Side-chain changes in an antibody against a DUF7793 domain

The target is a bacterial DUF7793 domain-containing protein, of which the sequence here may be a single domain. Its site comprises loops and adjoining helices, and the binder is an antibody Fv.

Target: MIDHIENKFVKYWIEDDILYTVYKDGASIDLSGAIKIVKDRLFLQQGKDFLIYCDLRGVKSVNKSARNYFALEGSVLIKAVALLVNPPLTSAISGFFLKANNPAFKIQIFTEKEDAIEFLNNIKTID

Starting Fv: VH: QVQLVQSGAEVKKPGASVKVSCKAFGYTYTDYLIHWVRQAPGQGLEWVGWILFDDDETNYAQKFQGRVTMTRDTSISTAYMELSRLRSDDTAVYYCARSESLVWYFAIWGQGTMVTVSS VL: DIQMTQSPSSVSASVGDRVTIACRASESVGSWLNWYQQRPGKAPQLLIYAASNLHSGVPSRFSGSGSGTDFTLTINSLQPEDFATYYCQQFYQIPVTFGGGTKLEIK

In silico complex, binder last:
């Protein structure tokens, strides 16, 4: 059983029914990268939706076509997402990822890891 | 070698508008922010806002909301800042500075554009 | 808005001196603070990013420390080219704000 994947951009693993996503330091993501990132996530998920912890702090840029891909093709099989970002990116990330469409799932942005995990755990206990 | 080159000095009357340009050289992709920062004579630095170059998304400091417009032309790698209804206290050097879209260190600055607003 | 207060506003020092410059934020900015050097008539130049990281090409006599609300820029063994104005800048939240500057003058 595969419960972890690593590629050029990101490391994924599943722990306690949360899909953990940690971007590698210095990542610059274009469309081909976004396709690979989503493809590997979906492969790991095996058709099951997940609560997703997504640590973006290693990412230095995501171009327009990659952002659009994540917002459309890249939003399948998601229950909710906790995004961990560097400040002051909370308002910028909201504009970048939510401008093209409103996701069908909860997404919340954090600057502290502990708050991100608490958000996901609270959804797990209420669900 | 990445470089930002700004348009020349401007002298304006109160109530007029000014448009400052910032052209990027030596750069091959467009997923960066251009920030505008001004400095009145003998004073410190004041952030005006940013434009996301590949998407023309903008964010302005509240103080400038309604008077500033930031635009870009990707075909000539140039960002613009237009400030309208100028007042004498808008007299400043206006700098453009670049950051990555998700990493806000201003490592690359233009040379500055002096804008003088006088009667 | 987060207010950034620098002290002193100016300092006179001699070549070879150790100089410290303080920057205080009105609320915690974590480690999300940069330092810039501005020589007369020139654009600012990045010295230190994220409180303590030396920007590429900056001499090792420069260092930054601090977190939360209190930050320090230190110049060990001051050189003639270091006479400039120094600015701190938070990027924890919008609007991005700068300190008022510290002018370093030769004694």
């Amino acid at each position: 059983m595969i419960d972890h994947i690593e590629n050029k951009f990101v490391k994924y693993w599943i722990e306690d029914d949360i899909l953990y996503t940690v971007y590698k330091d210095g990542a610059s993501i274009d469309l081909s990268g976004a396709i690979k990132i989503v493809k590997d996530r979906l492969f790991l998920q095996q058709g099951k939706d997940f609560l997703i912890y997504c640590d973006l702090r290693g990412v230095k840029s995501v171009n327009k076509s990659a952002r659009n891909y994540f917002a459309l093709e890249g939003s399948v099989l998601i229950k909710a997402v906790a995004l961990l970002v560097n400040p002051p990116l909370t308002s910028a990330i909201s504009g970048f990822f939510l401008k093209a469409n409103n996701p069908a799932f909860k997404i919340q942005i954090f600057t502290e890891k502990e708050d991100a995990i608490e958000f996901l755990n609270n959804i797990k206990t209420i669900d | 070698q990445v470089q930002l080159v700004q348009s020349g000095a401007e002298v304006k009357k109160p109530g007029a508008s000014v448009k400052v340009s910032c052209k990027a050289f030596g750069y091959t992709y467009t997923d960066y922010l251009i920030h505008w920062v001004r400095q009145a004579p003998g004073q410190g630095l004041e952030w005006v806002g940013w434009i996301l170059f590949d998407d023309d998304e903008t964010n302005y400091a509240q103080k400038f909301q309604g008077r500033v417009t930031m635009t870009r032309d990707t075909s000539i790698s140039t960002a613009y800042m237009e400030l309208s209804r100028l007042r004498s206290d808008d007299t400043a050097v206006y700098y453009c500075a670049r950051s990555e879209s998700l990493v806000w260190y201003f490592a690359i600055w233009g040379q500055g554009t002096m804008v003088t607003v006088s009667s | 808005d987060i207010q950034m207060t620098q002290s002193p506003s100016s300092v006179s020092a001699s070549v070879g001196d150790r100089v410290t410059i303080a920057c205080r934020a009105s609320e915690s900015v974590g480690s999300w603070l940069n330092w810039y050097q501005q020589r007369p008539g020139k654009a600012p130049q990045l010295l230190i990013y994220a409180a303590s990281n030396l920007h590429s090409g900056v001499p090792s006599r420069f260092s930054g420390s601090g977190s939360g609300t209190d930050f320090t820029l230190t110049i060990n063994s001051l050189q003639p080219e270091d006479f400039a104005t120094y600015y701190c800048q938070q990027f924890y939240q919008i609007p991005v704000t700068f300190g008022g500057g510290t002018k370093l003058e030769i004694k």

All structures and outcomes described here are computed predictions, unsupported by any measurement of affinity. Residues are numbered sequentially along each chain, not by an antibody scheme.

At the start, the heavy chain meets the target's Val59–Asn63 loop and helical residues including Lys64, Arg67, Ala92 and Ile93, while the light chain lies against target Asn86, Pro87 and Pro88. Each round modifies the best design so far, called the parent.

1. When heavy-chain Ser101Gln is applied, predicted binding strengthens. The serine, in CDR-H3, rests against target Phe96. Glutamine instead lies along target Ser61, hydrogen-bonds to the Val62 backbone and pairs its own backbone with that of Lys60. Its longer polar side chain plausibly helps fasten the two loops together. The change is kept.

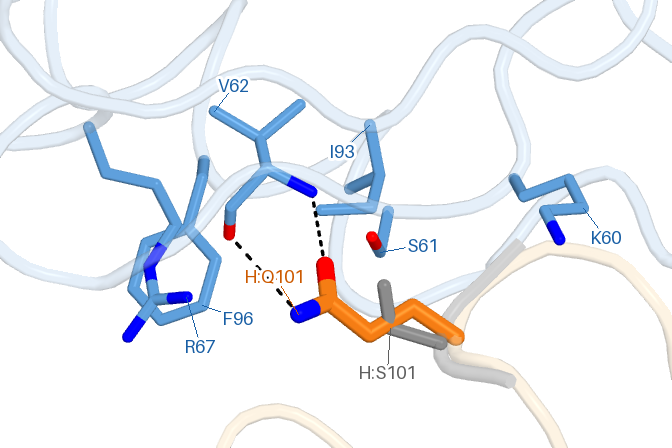
Heavy-chain Ser101Gln, with the old side chain gray, the new one orange and target residues, including Lys60, Ser61, Val62 and Phe96, blue. The close-ups each come from a single predicted structure, whose polar contacts are dashed; the text counts only contacts that most of the models share.

2. Should light-chain Phe91His be made, recognition of the target is expected to improve. Both rings at this CDR-L3 position only graze target Pro87 and Pro88, so the contacts do not explain the gain. Histidine passes into the parent.

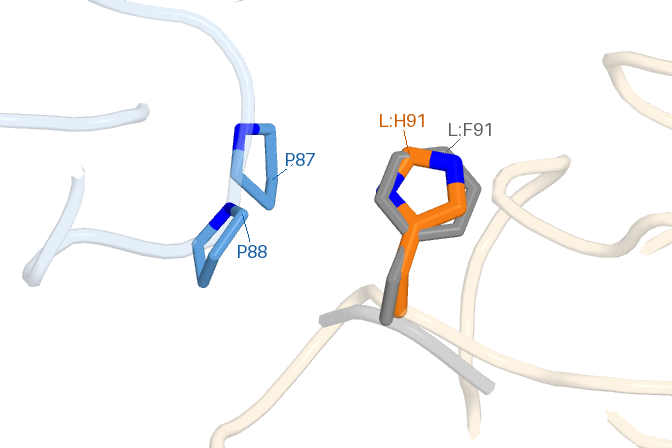
Light-chain Phe91His beside target Pro87 and Pro88.

3. The light-chain Val96Leu variant is predicted to bind about as well as the parent. Valine, in CDR-L3, has no lasting target contact, and leucine merely brushes Pro88. Heavy-chain Glu57 and light-chain His91 gain hydrogen bonds to the backbones of target Ala92 and Pro87, respectively, without evident benefit. Valine stays.

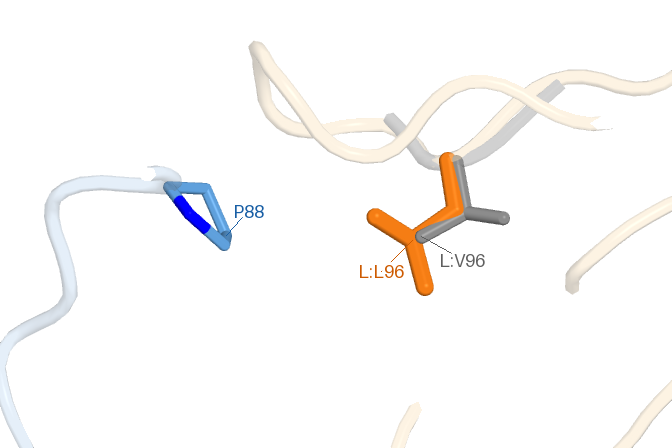
Light-chain Val96Leu near target Pro88.

4. When heavy-chain Trp104Arg is applied, modelled binding weakens. Either CDR-H3 residue sits against target Pro88, but a broad aromatic face probably suits the proline ring better than a flexible, charged side chain does. Tryptophan is retained.

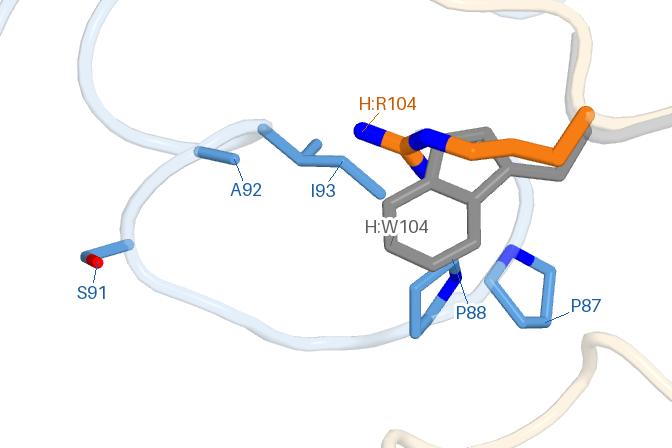
Heavy-chain Trp104Arg with target Pro87, Pro88 and Ser91.

5. Should heavy-chain Leu102Tyr be made, recognition is predicted to continue unaltered. Like leucine, tyrosine at this CDR-H3 position contacts target Val59, Lys60 and Ile93 and forms a backbone hydrogen bond with Lys60. Its added reach to Ser61 brings no clear advantage, and leucine stays.

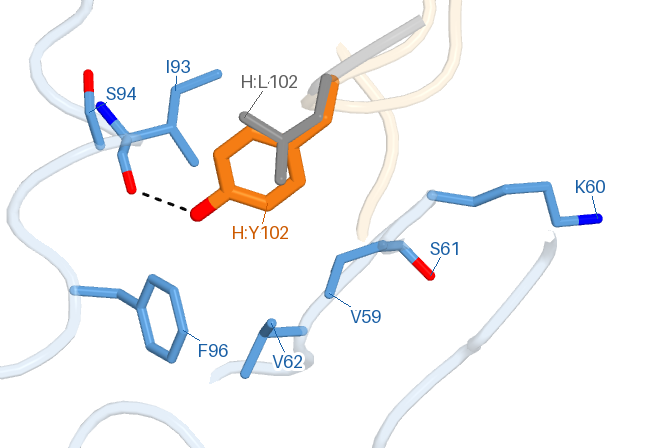
Heavy-chain Leu102Tyr among target Val59, Lys60, Ser61 and Ile93.

6. The variant combining heavy-chain Asp31Ser and light-chain His91Ile is expected to bind more avidly than the parent. In CDR-H1, serine preserves the contact with target Asn63 but hydrogen-bonds to Arg67, whereas aspartate bonds to Ser61. Isoleucine, like histidine, only skims target Pro87 and Pro88. Neither change is tested alone, so the credit cannot be divided. Both are carried forward.

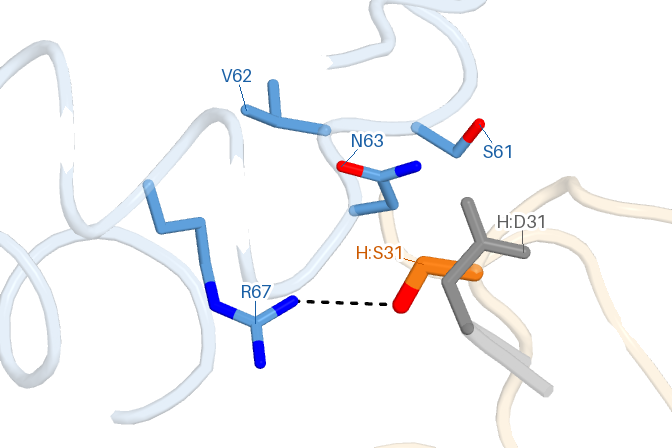
Heavy-chain Asp31Ser with target Ser61, Asn63 and Arg67.

7. When heavy-chain Asp54Gln and Val103Tyr are applied together, predicted binding weakens sharply. In CDR-H2, aspartate forms a salt bridge with target Arg67 and a hydrogen bond to the Lys64 backbone; neutral glutamine loses both and scarcely reaches Lys64. In CDR-H3, tyrosine extends valine's contact with target Lys60 to Gly58 and Val59, and hydrogen-bonds to Asp25 and the backbones of Gly26 and Gly58. Meanwhile, heavy-chain Glu57 loses a hydrogen bond to target Ser91, and heavy-chain Trp104 parts from target Thr90. The missing charge may be responsible, although the bulky tyrosine could also shift the interface. Neither change is kept.

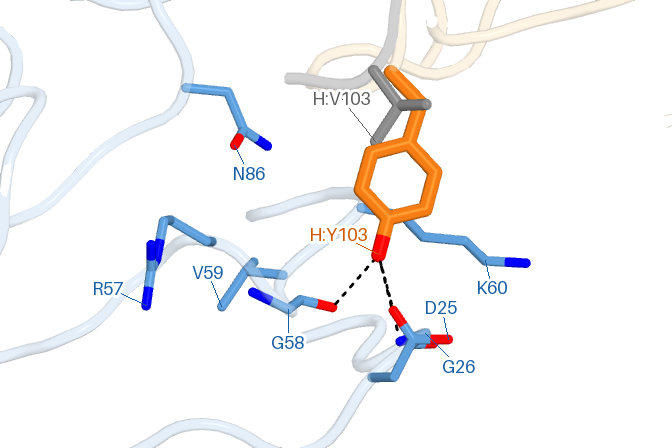
Heavy-chain Val103Tyr with target Asp25, Gly26, Gly58, Val59 and Lys60.

8. Should light-chain Ile94Trp be made, recognition is expected to deteriorate. Isoleucine in CDR-L3 fits against target Pro88 and Thr90, whereas tryptophan manages only a glancing contact with Pro88. The larger ring apparently cannot settle into the same space, and isoleucine remains.

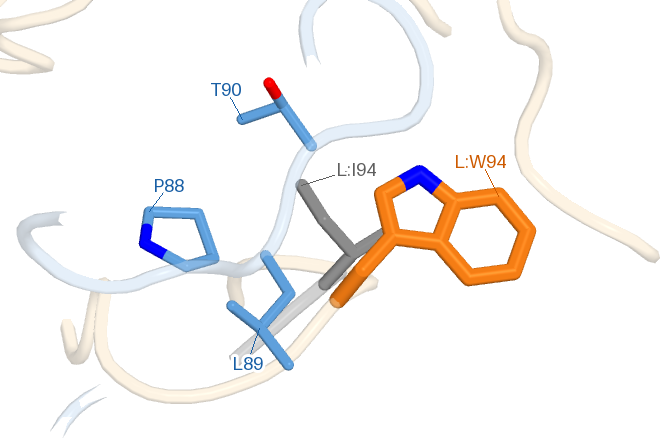
Light-chain Ile94Trp beside target Pro88, Leu89 and Thr90.

9. The heavy-chain Leu52Glu variant is predicted to bind less avidly than the parent. Leucine in CDR-H2 hardly meets target Arg67, while glutamate forms a salt bridge with it. Heavy-chain Asp54 and Asp55 already pair with that arginine, so another carboxylate may cost more in repulsion and lost hydration than it returns. The parent stands.

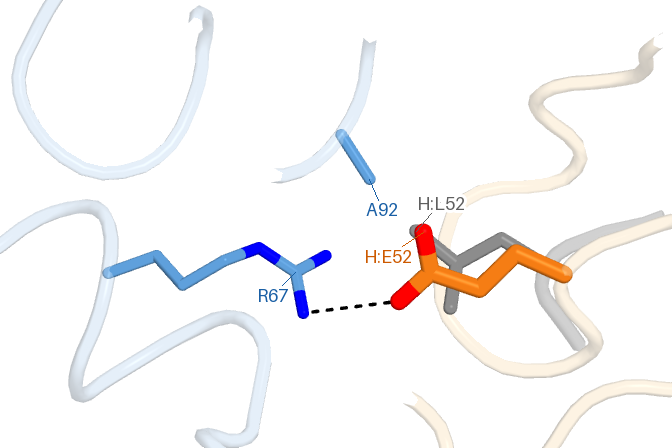
Heavy-chain Leu52Glu with target Arg67 and Ala92.

10. When heavy-chain Asp54Gln and Glu100His are applied together, computed binding falls steeply. The changes remove the aspartate that holds target Lys64 and Arg67 and the CDR-H3 glutamate that forms a salt bridge with target Lys60. The variant cannot be placed reliably, so its contacts are unknown, but poorer charge complementarity is a reasonable inference. Both acids are retained.

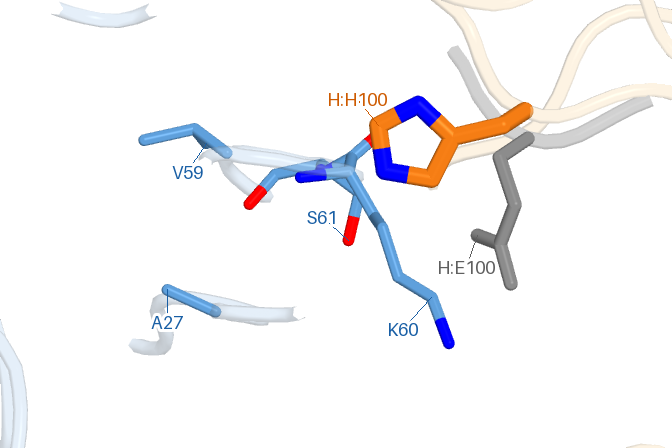
Heavy-chain Glu100His, overlaid on the parent's pose, with target Val59, Lys60 and Ser61.

11. Should heavy-chain Gln101Arg and light-chain Trp32Tyr both be made, recognition is predicted to deteriorate greatly. In the parent, glutamine holds the target's Lys60–Val62 stretch, and the CDR-L1 tryptophan covers target Asn86 and Pro87. No dependable arrangement emerges for the variant, and this round alone cannot separate the two effects. The pair is set aside.

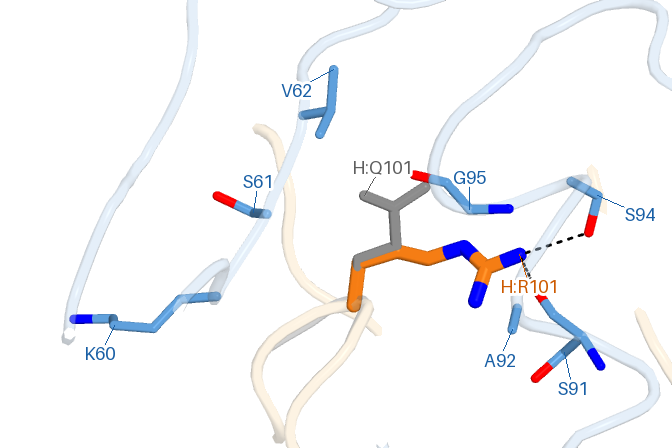
Heavy-chain Gln101Arg with target Lys60, Ser61, Val62 and Ser91.

12. The light-chain Trp32Tyr variant is expected to bind about as well as the parent. Tyrosine preserves tryptophan's contacts with target Asn86 and Pro87 and adds a hydrogen bond to Asn86. This points to heavy-chain Gln101Arg, alone or in combination, as the source of the previous round's loss, perhaps because it brings positive charge to a basic surface. The parent keeps tryptophan.

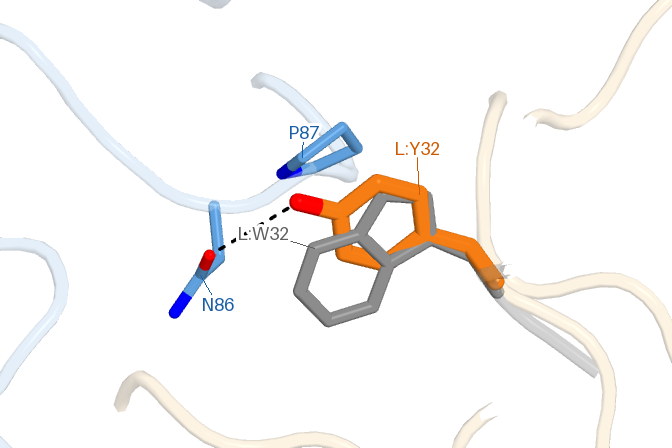
Light-chain Trp32Tyr beside target Asn86 and Pro87.

13. When heavy-chain Ser31Trp is applied, modelled binding persists essentially unchanged. Tryptophan gives up serine's hydrogen bond to target Arg67, keeps the Asn63 contact and spreads over Ser28, Ile29, Asp30 and Ser61. Target Ser61 also gains hydrogen bonds with heavy-chain Glu100 and the backbones of heavy-chain Trp31 and Gln101. The wider footprint yields no net gain, so serine stays.

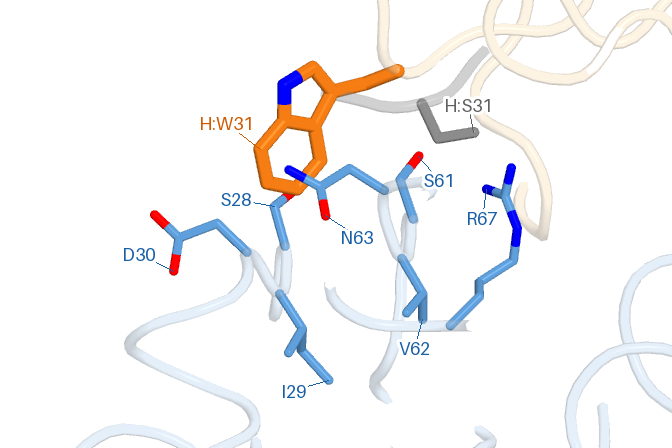
Heavy-chain Ser31Trp with target Ser28, Ile29, Asp30, Ser61, Asn63 and Arg67.

14. Should light-chain Trp32Met be made, recognition is expected to decline. Methionine still meets target Asn86 and Pro87, and heavy-chain Leu102 gains contact with target Leu89. However, heavy-chain Glu57 loses its bond to target Ser91, heavy-chain Trp104 leaves target Thr90, and light-chain Ile94 leaves target Pro88. Since tyrosine is tolerated here, a flat ring may steady the surrounding interface in a way that flexible methionine cannot. The change is dropped.

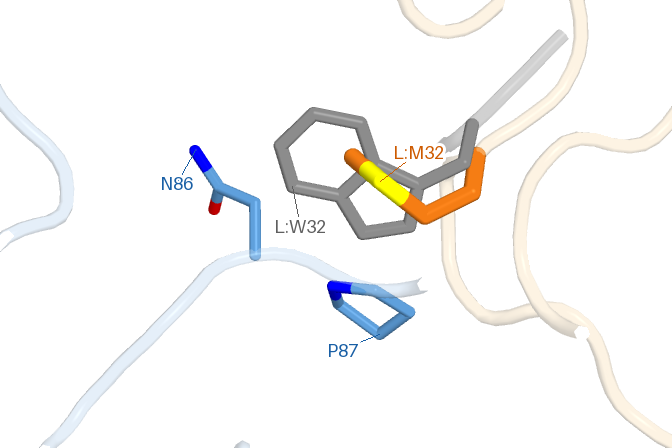
Light-chain Trp32Met beside target Asn86 and Pro87.

15. The heavy-chain Leu102Phe variant is predicted to bind about as avidly as the parent. Phenylalanine retains leucine's contacts with target Val59, Lys60 and Ile93, including the backbone hydrogen bond, and adds Ser61 and Val62. As with tyrosine, extra bulk seems to add little to what leucine supplies, and leucine is kept.

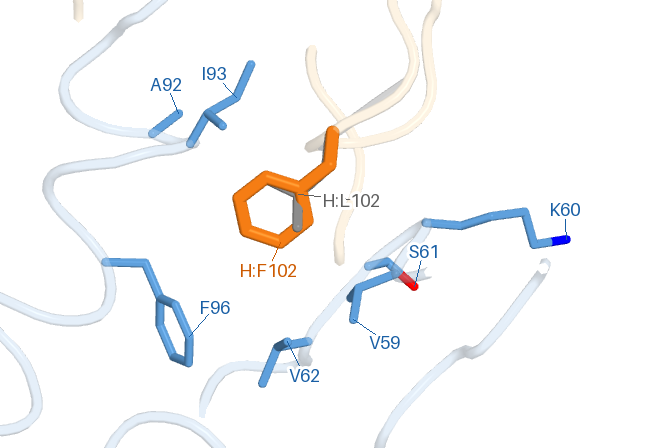
Heavy-chain Leu102Phe among target Val59, Lys60, Ser61, Val62 and Ile93.

The best design overall is that of round 6, which differs from the start by heavy-chain Asp31Ser and Ser101Gln and light-chain Phe91Ile. It is predicted to bind far better than the starting Fv, and its interface is modelled with confidence.

Final Fv: VH: QVQLVQSGAEVKKPGASVKVSCKAFGYTYTSYLIHWVRQAPGQGLEWVGWILFDDDETNYAQKFQGRVTMTRDTSISTAYMELSRLRSDDTAVYYCARSEQLVWYFAIWGQGTMVTVSS VL: DIQMTQSPSSVSASVGDRVTIACRASESVGSWLNWYQQRPGKAPQLLIYAASNLHSGVPSRFSGSGSGTDFTLTINSLQPEDFATYYCQQIYQIPVTFGGGTKLEIK

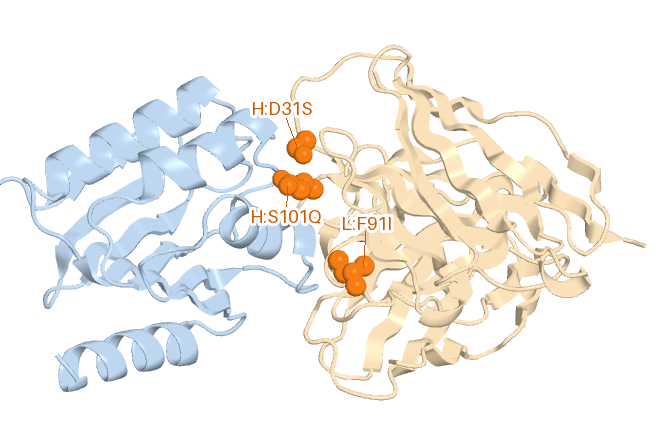
The final complex, with the target pale blue, the binder pale orange and side chains that differ from the start as orange spheres.

Against this target, the predictions favor a CDR-H3 that hydrogen-bonds along the backbone of target Lys60–Val62, with glutamine at heavy-chain 101 and leucine or an aromatic residue at 102. They also favor keeping heavy-chain Asp54 and Glu100 opposite target Arg67 and Lys60, although these acids are removed only in paired changes. The target's Asn86–Thr90 loop is best matched by tryptophan at heavy-chain 104, tryptophan or tyrosine at light-chain 32 and isoleucine at light-chain 94. Heavy-chain 31 accepts serine or tryptophan, while the preference at light-chain 91 remains unexplained.

The predictions disfavor arginine at heavy-chain 104 and probably 101, a further acid at heavy-chain 52, tryptophan at light-chain 94 and methionine at light-chain 32. Throughout, additional contacts are by themselves a poor guide to stronger predicted binding.